# Swapping side chains on a minibinder for zeaxanthin glucosyltransferase

The surface this binder covers is built mostly from helices, with greasy side chains lying among charged and polar ones. It belongs to zeaxanthin glucosyltransferase from Pseudomonadota, and the binder is a helical miniprotein of 64 residues. Every structure and binding effect here is computed; nothing is measured.

Target sequence: MRSETHAAAASLPFAIDPARPFVFASLGTLQGHRLDIFQAIATACRRLGAQLLVAHCGGLTPEQAGTIDADAVTDFANQAAVLDRADVCVTHGGMNTVLDALQRRVPLLVIPIAFDQPGIAARVVHHGVGRMRARRGLTAAKVEMDLRALIGSTGTRNAALALGRDIGADQHGAQRAADLIEAAIGG

Starting binder: SEEEQVRAFARAVAERVRRGTRESIRRAAQSLALFARDEEDLELLAKAFASFLAERRYVRRLRS

In silico complex, binder last:
């Protein structure tokens, strides 16, 4: 159960009801079918009874943004503040967003759109900190199923907590990776 | 392919490194280690990452 945070709630584009799930969705600045994906996410959240904030990063016109049935749709959000309250983060798999979510113990739904994102998605799934949903054939029903699974999974939340604690710490293999990198740069 | 995914992930980490300082390398190493699935995956990721940084520095030197 999340505790009420008056100052942080005032900095968000809407008042979060702590009795309902809260989903954050941002797909970065990539081209393609982002409006359709955001609309599917919004439909899924409405069916699930979840609150939704969409940050489209300037990728949508106001007219397009107005077609998304979400609690708030904005071009940019204070991601750290939003993720402090989010139950699930829906992302294309951008590294910054994935790391930010894990540091705040937020499970991920990754919808990979470009080359680096499938590799990030595979590793999110491998570590048990989220799910992957292919853009091809994506529907509101499939997204609803993914979100319901993530919100209901104590195991996924615990995995995100565990992995998020390791961000910034010296990890298994970090020194070996650093040695290889320094050799290539320093040579 | 698996090789393509390894290279794409390594490129994403390399693009986050603005300078080749010891601290920026340590942060990159932590990111690779965090997401590596096993030791073999870590070695492949680290080598691809180093290759991208070396290539980037070489291109900059040619354009000076």
């Amino acid at each position: 159960m999340r505790s009420e945070t008056h100052a942080a709630a005032a900095s968000l584009p809407f008042a979060i009801d702590p009795a309902r799930p809260f989903v954050f969705a941002s797909l970065g600045t990539l081209q393609g079918h982002r409006l359709d994906i955001f609309q599917a996410i919004a439909t899924a959240c409405r069916r699930l009874g979840a609150q939704l904030l969409v940050a489209h990063c300037g990728g949508l016109t106001p007219e397009q943004a107005g077609t998304i049935d979400a609690d708030a749709v904005t071009d940019f959000a204070n991601q750290a503040a939003v993720l402090d309250r989010a139950d699930v983060c829906v992302t294309h798999g951008g590294m910054n967003t994935v790391l930010d979510a894990l540091q705040r113990r937020v499970p991920l739904l990754v919808i990979p759109i470009a080359f680096d994102q499938p590799g990030i998605a595979a590793r999110v799934v491998h570590h048990g900190v989220g799910r992957m949903r292919a853009r091809r054939g994506l529907t509101a029903a499939k997204v609803e199923m993914d979100l319901r699974a993530l919100i209901g999974s104590t195991g996924t939340r615990n995995a995100a907590l565990a992995l998020g604690r390791d961000i910034g710490a010296d990890q298994h293999g970090a020194q070996r990776a650093a040695d290889l990198i320094e050799a290539a740069i320093g040579g | 392919s698996e090789e393509e995914q390894v290279r794409a992930f390594a490129r994403a980490v390399a693009e986050r490194v603005r300078r080749g300082t010891r601290e920026s390398i340590r942060r990159a190493a932590q990111s690779l280690a965090l997401f590596a699935r096993d030791e073999e995956d870590l070695e492949l990721l680290a080598k691809a990452f180093a290759s991208f940084l070396a290539e980037r520095r070489y291109v900059r030197r040619l354009r000076s």

Each variant is built on the best design so far, the baseline, and compared with it. At the outset, the prediction cannot place the binder on the target with confidence.

## Q5Y and D41T

What happens when the binder's Q5, in helix 1, becomes aromatic and its D41, in helix 3, loses its charge? Neither has reliable contacts yet.

The variant is predicted to bind more weakly and is discarded. Its placement is also uncertain, so contacts cannot explain the loss.

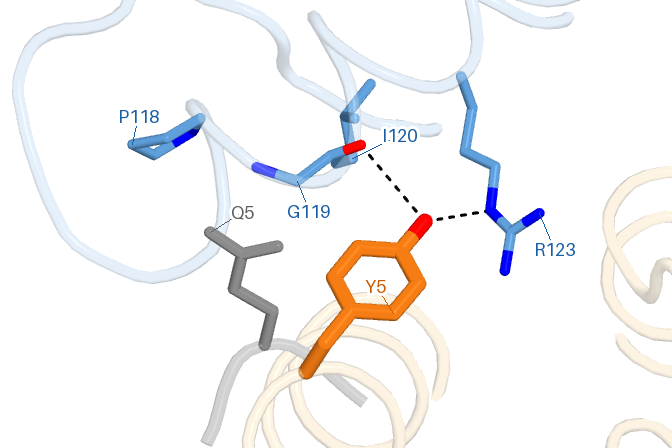
Q5Y near target P118, G119, I120 and R123, with the old side chain gray, the new one orange and target residues blue. Each close-up shows one of several predicted models, with close polar atoms joined by dashes; a bond that most other predictions lack is treated as absent in the text.

## E15N

Does it matter if the binder's E15, in helix 1 and without known contacts, becomes a neutral amide?

Predicted affinity is about level, and the baseline stays. N15 makes no consistent contact with the target.

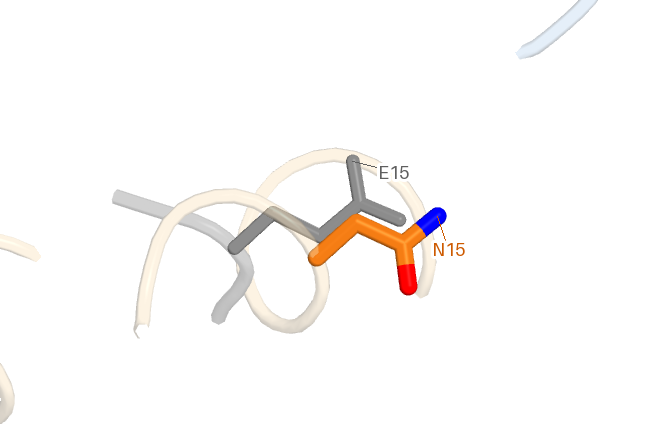
E15N, with no target residue near enough to draw.

## V13L, R22K and A54I

What comes of one swap in each helix of the still unplaced binder? V13L and A54I enlarge hydrophobic side chains, while R22K keeps a positive charge.

The result is a predicted gain, and this becomes the baseline. L13 rests against target M95, I54 grazes target A184 and I185, and K22 finds no regular partner. Leucine's longer reach toward the greasy methionine may help, though no swap is isolated.

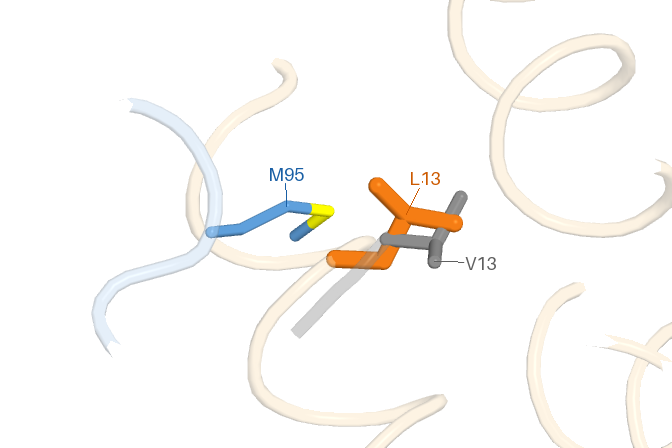
V13L beside target M95.

## R18P and A33G

How does the binder respond to a stiffer loop and a more flexible helix 2? Its loop residue R18 has no lasting target contact, while A33 lies against target G173.

The modelled interaction gets weaker, and the variant is set aside. Its pose is unreliable. Glycine removes the methyl group facing G173 and tends to destabilize helices, which could explain this, but the proline may also contribute.

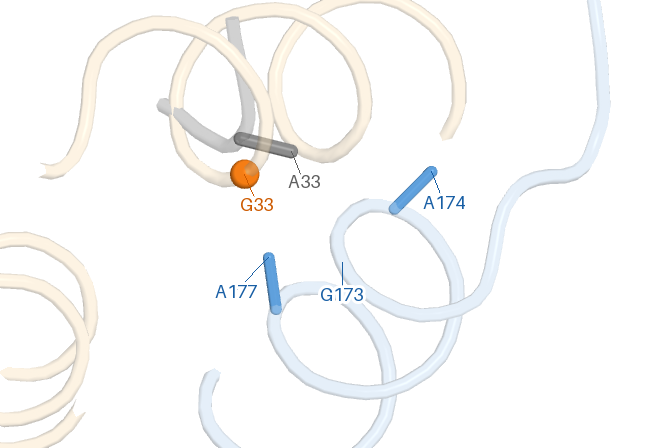
A33G with target G173, A174 and A177.

## R16S, F35E and R37L

What if three large binder side chains change character? R16 touches target M95 and hydrogen-bonds to N96. F35 packs against target V98 and R123, with a backbone hydrogen bond to the latter. R37 touches target H126 and sits near the like-charged R123.

Predicted affinity falls sharply, no dependable pose remains, and the baseline stands. F35E is a plausible culprit, since it puts a charge where a ring meets hydrophobic surface, but the effects cannot be separated.

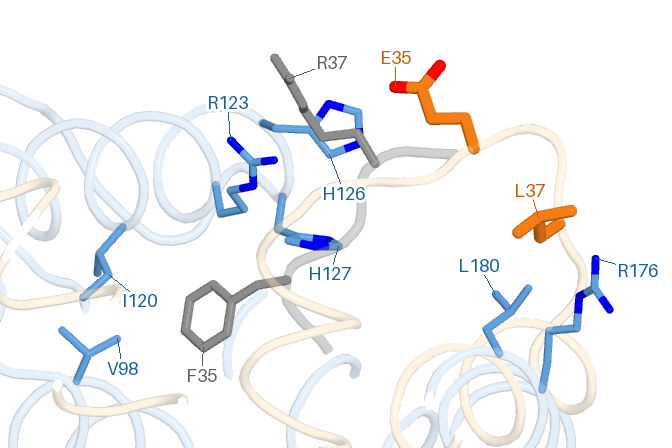
F35E and R37L laid onto the earlier design's pose, with target residues including V98, R123, H126 and H127.

## E15N and L34A

How does E15N fare alongside a smaller residue in helix 2? The binder's E15 has no regular partner, while L34 contacts target L163 and I167 and hydrogen-bonds to H127 through its backbone.

This variant is predicted to bind more tightly and takes over as the baseline. A34 keeps the hydrogen bond and lies against target D166 and I167. Elsewhere, binder F9 gains contact with target R123, A12 with M95, and F35 with L102. N15 remains unengaged and made little difference earlier, so alanine is the likelier cause, perhaps by letting the binder settle closer.

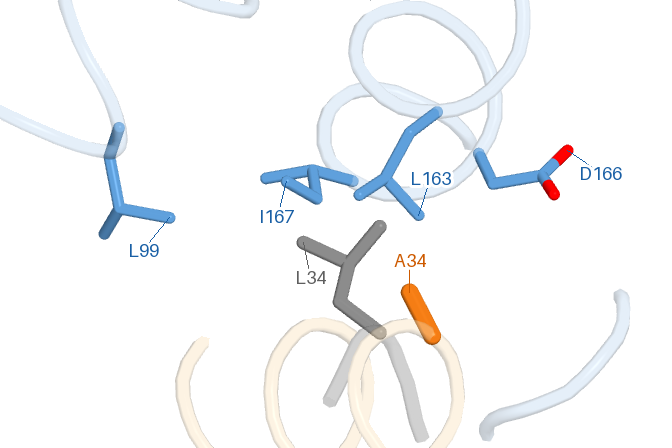
L34A among target L99, L163, D166 and I167.

## E39R and E43T

What is the effect of replacing two acids in the binder's helix 3? E39 and E43 both form salt bridges with target R176, and E43 also touches L180.

The predicted loss is large, so the glutamates stay. The binder no longer has a convincing position. Neither replacement can pair with the positive R176, and R39 may repel it.

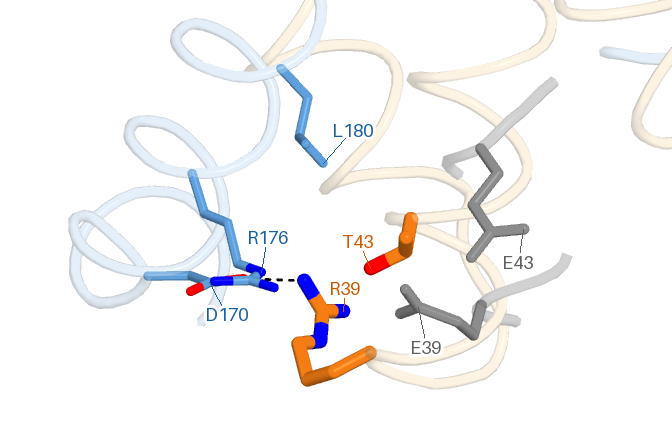
E39R and E43T with target D170, R176 and L180.

## R18P and L42I

What does the loop proline do when paired with a reshaped side chain in helix 3? The binder's R18 holds no steady contact, and L42 sits against target A177 and L180.

The variant is superior by the score, and both swaps carry forward. P18 stays clear of the target, while I42 keeps only A177. Binder I25 now meets target I181, A33 meets A174, and F35 trades L99 and I167 for I120; binder A50 leaves target A184. A small repositioning may be responsible, though neither swap can take the credit. Proline's acceptance here points toward A33G as the earlier problem.

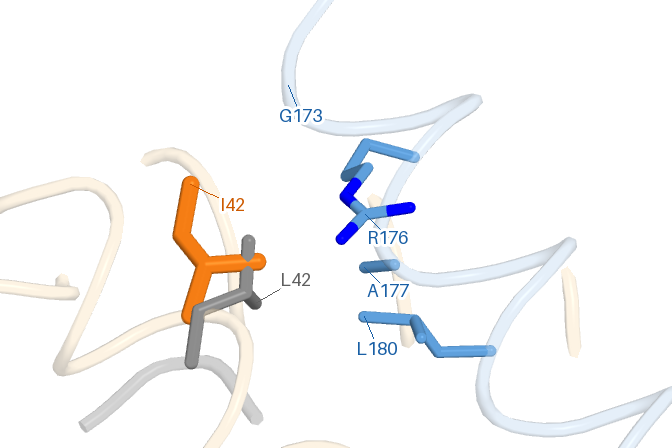
L42I with target G173, R176, A177 and L180.

## L45W and A46G

What happens when one residue in helix 3 grows and its neighbor shrinks? The binder's L45 only brushes target R123, while A46 packs against L180.

The modelled interaction gets much weaker, and the variant is dropped. With no trustworthy pose, the reason is conjecture: tryptophan may crowd the interface, and glycine may loosen both the helix and its packing.

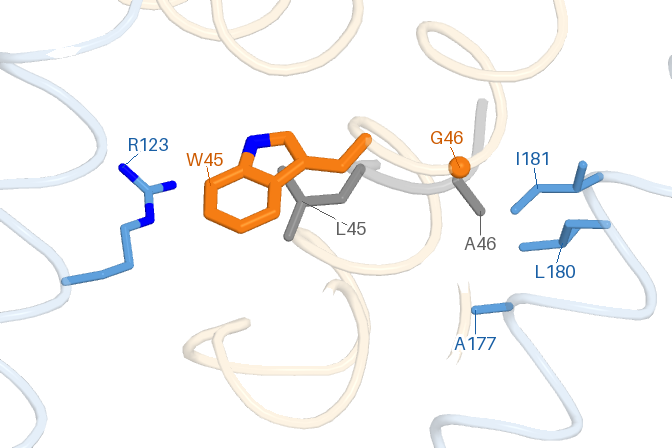
L45W and A46G with target R123, A177, L180 and I181.

## F9Y and A46F

How do an added hydroxyl and an added ring affect the fit? The binder's F9 nestles against target M95, I120 and R123, and A46 faces L180.

This pair is far inferior by the score and is not kept. The placement becomes uncertain. The hydroxyl may be awkward to bury, or phenylalanine may overfill a space suited to alanine.

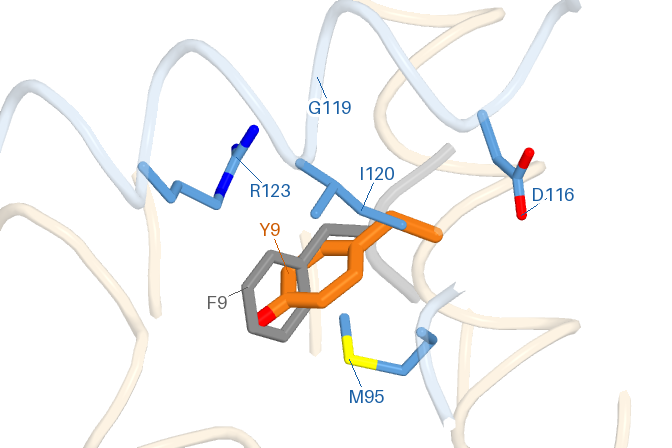
F9Y with target M95, D116, G119, I120 and R123.

## Q5I, A34Q and A46S

What follows from making one binder position greasy and two polar? Q5 touches target P118 and G119, A34 touches D166 and I167, and A46 touches L180.

Predicted affinity drops steeply, leaving the baseline unchanged. No clear pose emerges, but polar groups may sit poorly against I167 and L180. Glycine, phenylalanine and serine at 46 have each accompanied a large predicted loss, suggesting a preference for alanine, although always alongside other swaps.

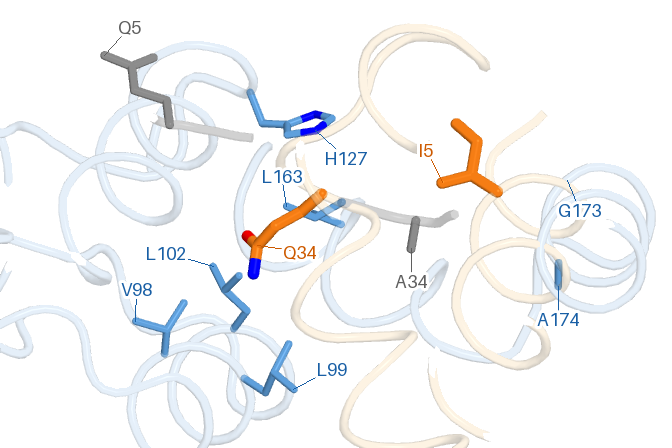
Q5I and A34Q laid onto the earlier design's pose, with target residues including L99, L102, H127 and L163.

## L13V, L32M and A34Y

How does redistributing bulk between helices 1 and 2 play out? The binder's L13 packs against target M95, L32 skims A177 and I181, and A34 adjoins D166 and I167.

The variant is predicted to bind much more weakly and is passed over. V13 hardly reaches M95, M32 contacts I181, and Y34 contacts L163 and I167, with a backbone hydrogen bond to H127. Binder A29 and I42 pick up contacts, but F9 loses target R123, A12 loses M95, and Q30 loses A174. As with leucine, bulk at 34 may keep helix 1 from seating, and the shorter valine could compound that.

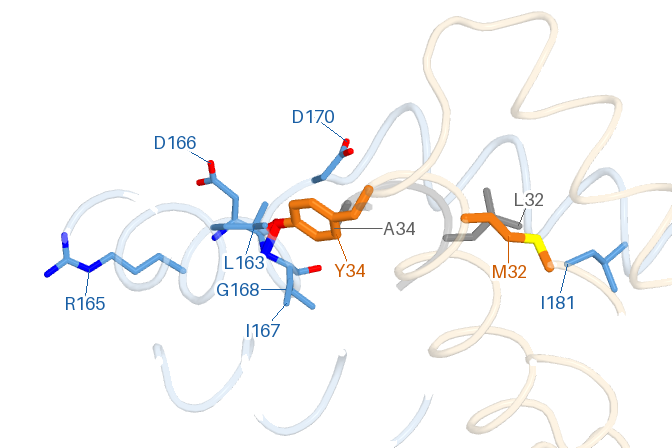
L32M and A34Y with target residues including L163, D166, I167 and I181.

## V6A

What changes when the binder's V6, in helix 1 and only lightly touching target R123, is trimmed?

Predicted binding is essentially unchanged, so valine stays. A6 still grazes R123, while binder F35 loses target I120. Position 6 seems peripheral.

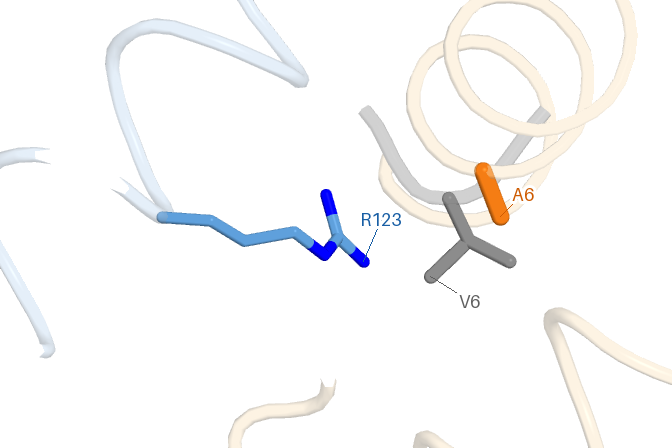
V6A near target R123.

## A36T

What does threonine do in the loop after helix 2? The binder's A36 hydrogen-bonds to target H127 through its backbone.

This single swap brings a large predicted loss and is rejected. The pose becomes doubtful. Threonine's branched side chain may disturb the loop that positions F35, though the contacts do not establish this.

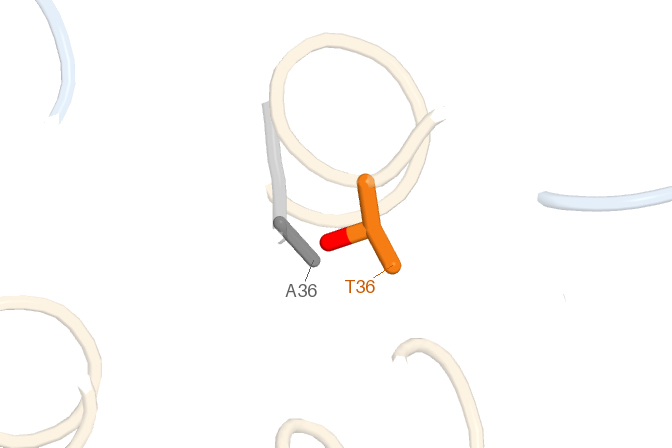
A36T, with no target residue within drawing range.

## R16S

What does R16S do by itself? The binder's R16, in helix 1, hydrogen-bonds to target N96.

Predicted affinity rises, making this the new baseline. S16 gives up that bond and lies against target M95. Binder R11 gains a salt bridge with target D116, and F35 gains a backbone hydrogen bond to R123. Meanwhile, binder Q5 loses target G119, F35 loses I120, and A36 loses its bond to H127. The small serine may let helix 1 seat better. This also suggests that F35E or R37L drove the earlier triple swap's predicted loss.

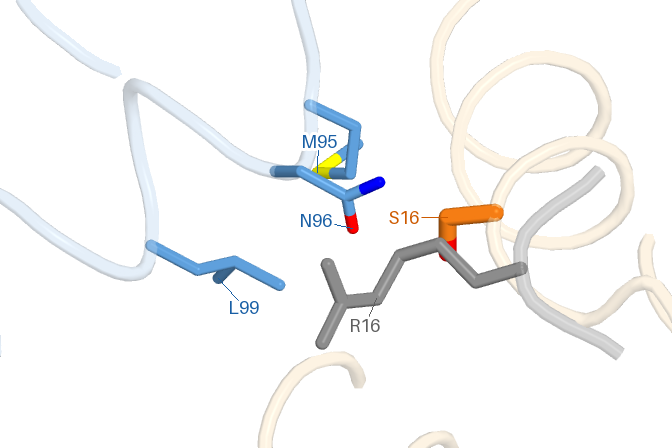
R16S with target M95, N96 and L99.

## The best design

The best design carries V13L, E15N, R16S, R18P, R22K, L34A, L42I and A54I. It is far superior to the start by the score, and its interface is predicted with confidence.

Final binder: SEEEQVRAFARALANSVPRGTKESIRRAAQSLAAFARDEEDIELLAKAFASFLIERRYVRRLRS

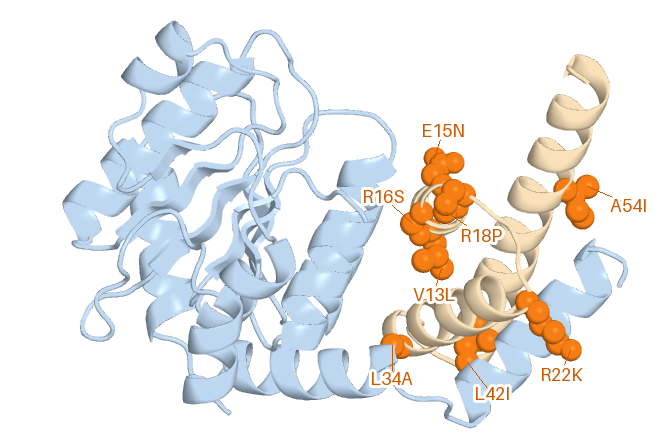
The final complex, with the target pale blue, the binder pale orange and side chains that differ from the start as orange spheres.

## What this target wants

The predictions favor hydrophobic side chains on the target's greasy patches. Binder F9 and L13 cover target M95, while F35 lies among L102, R123, L163 and I167. Binder I25, F49 and A50 cover target I181, with I42 on A177 and I54 on I185.

Where the proteins approach closely, small residues appear preferable: serine at binder position 16 and alanine at 33, 34, 36 and 46. Only 16 and 36 are tested in isolation.

Complementary charges complete the modelled interface, pairing binder R11 with target D116, D41 with R123, and E43 with R176.

The predictions argue against removing the acids near target R176, putting a charge at binder position 35, or placing threonine at 36. They also discourage glycine at 33 or 46 and bulky or polar side chains at 34 or 46. Apart from threonine at 36, these cautions rest on combined swaps.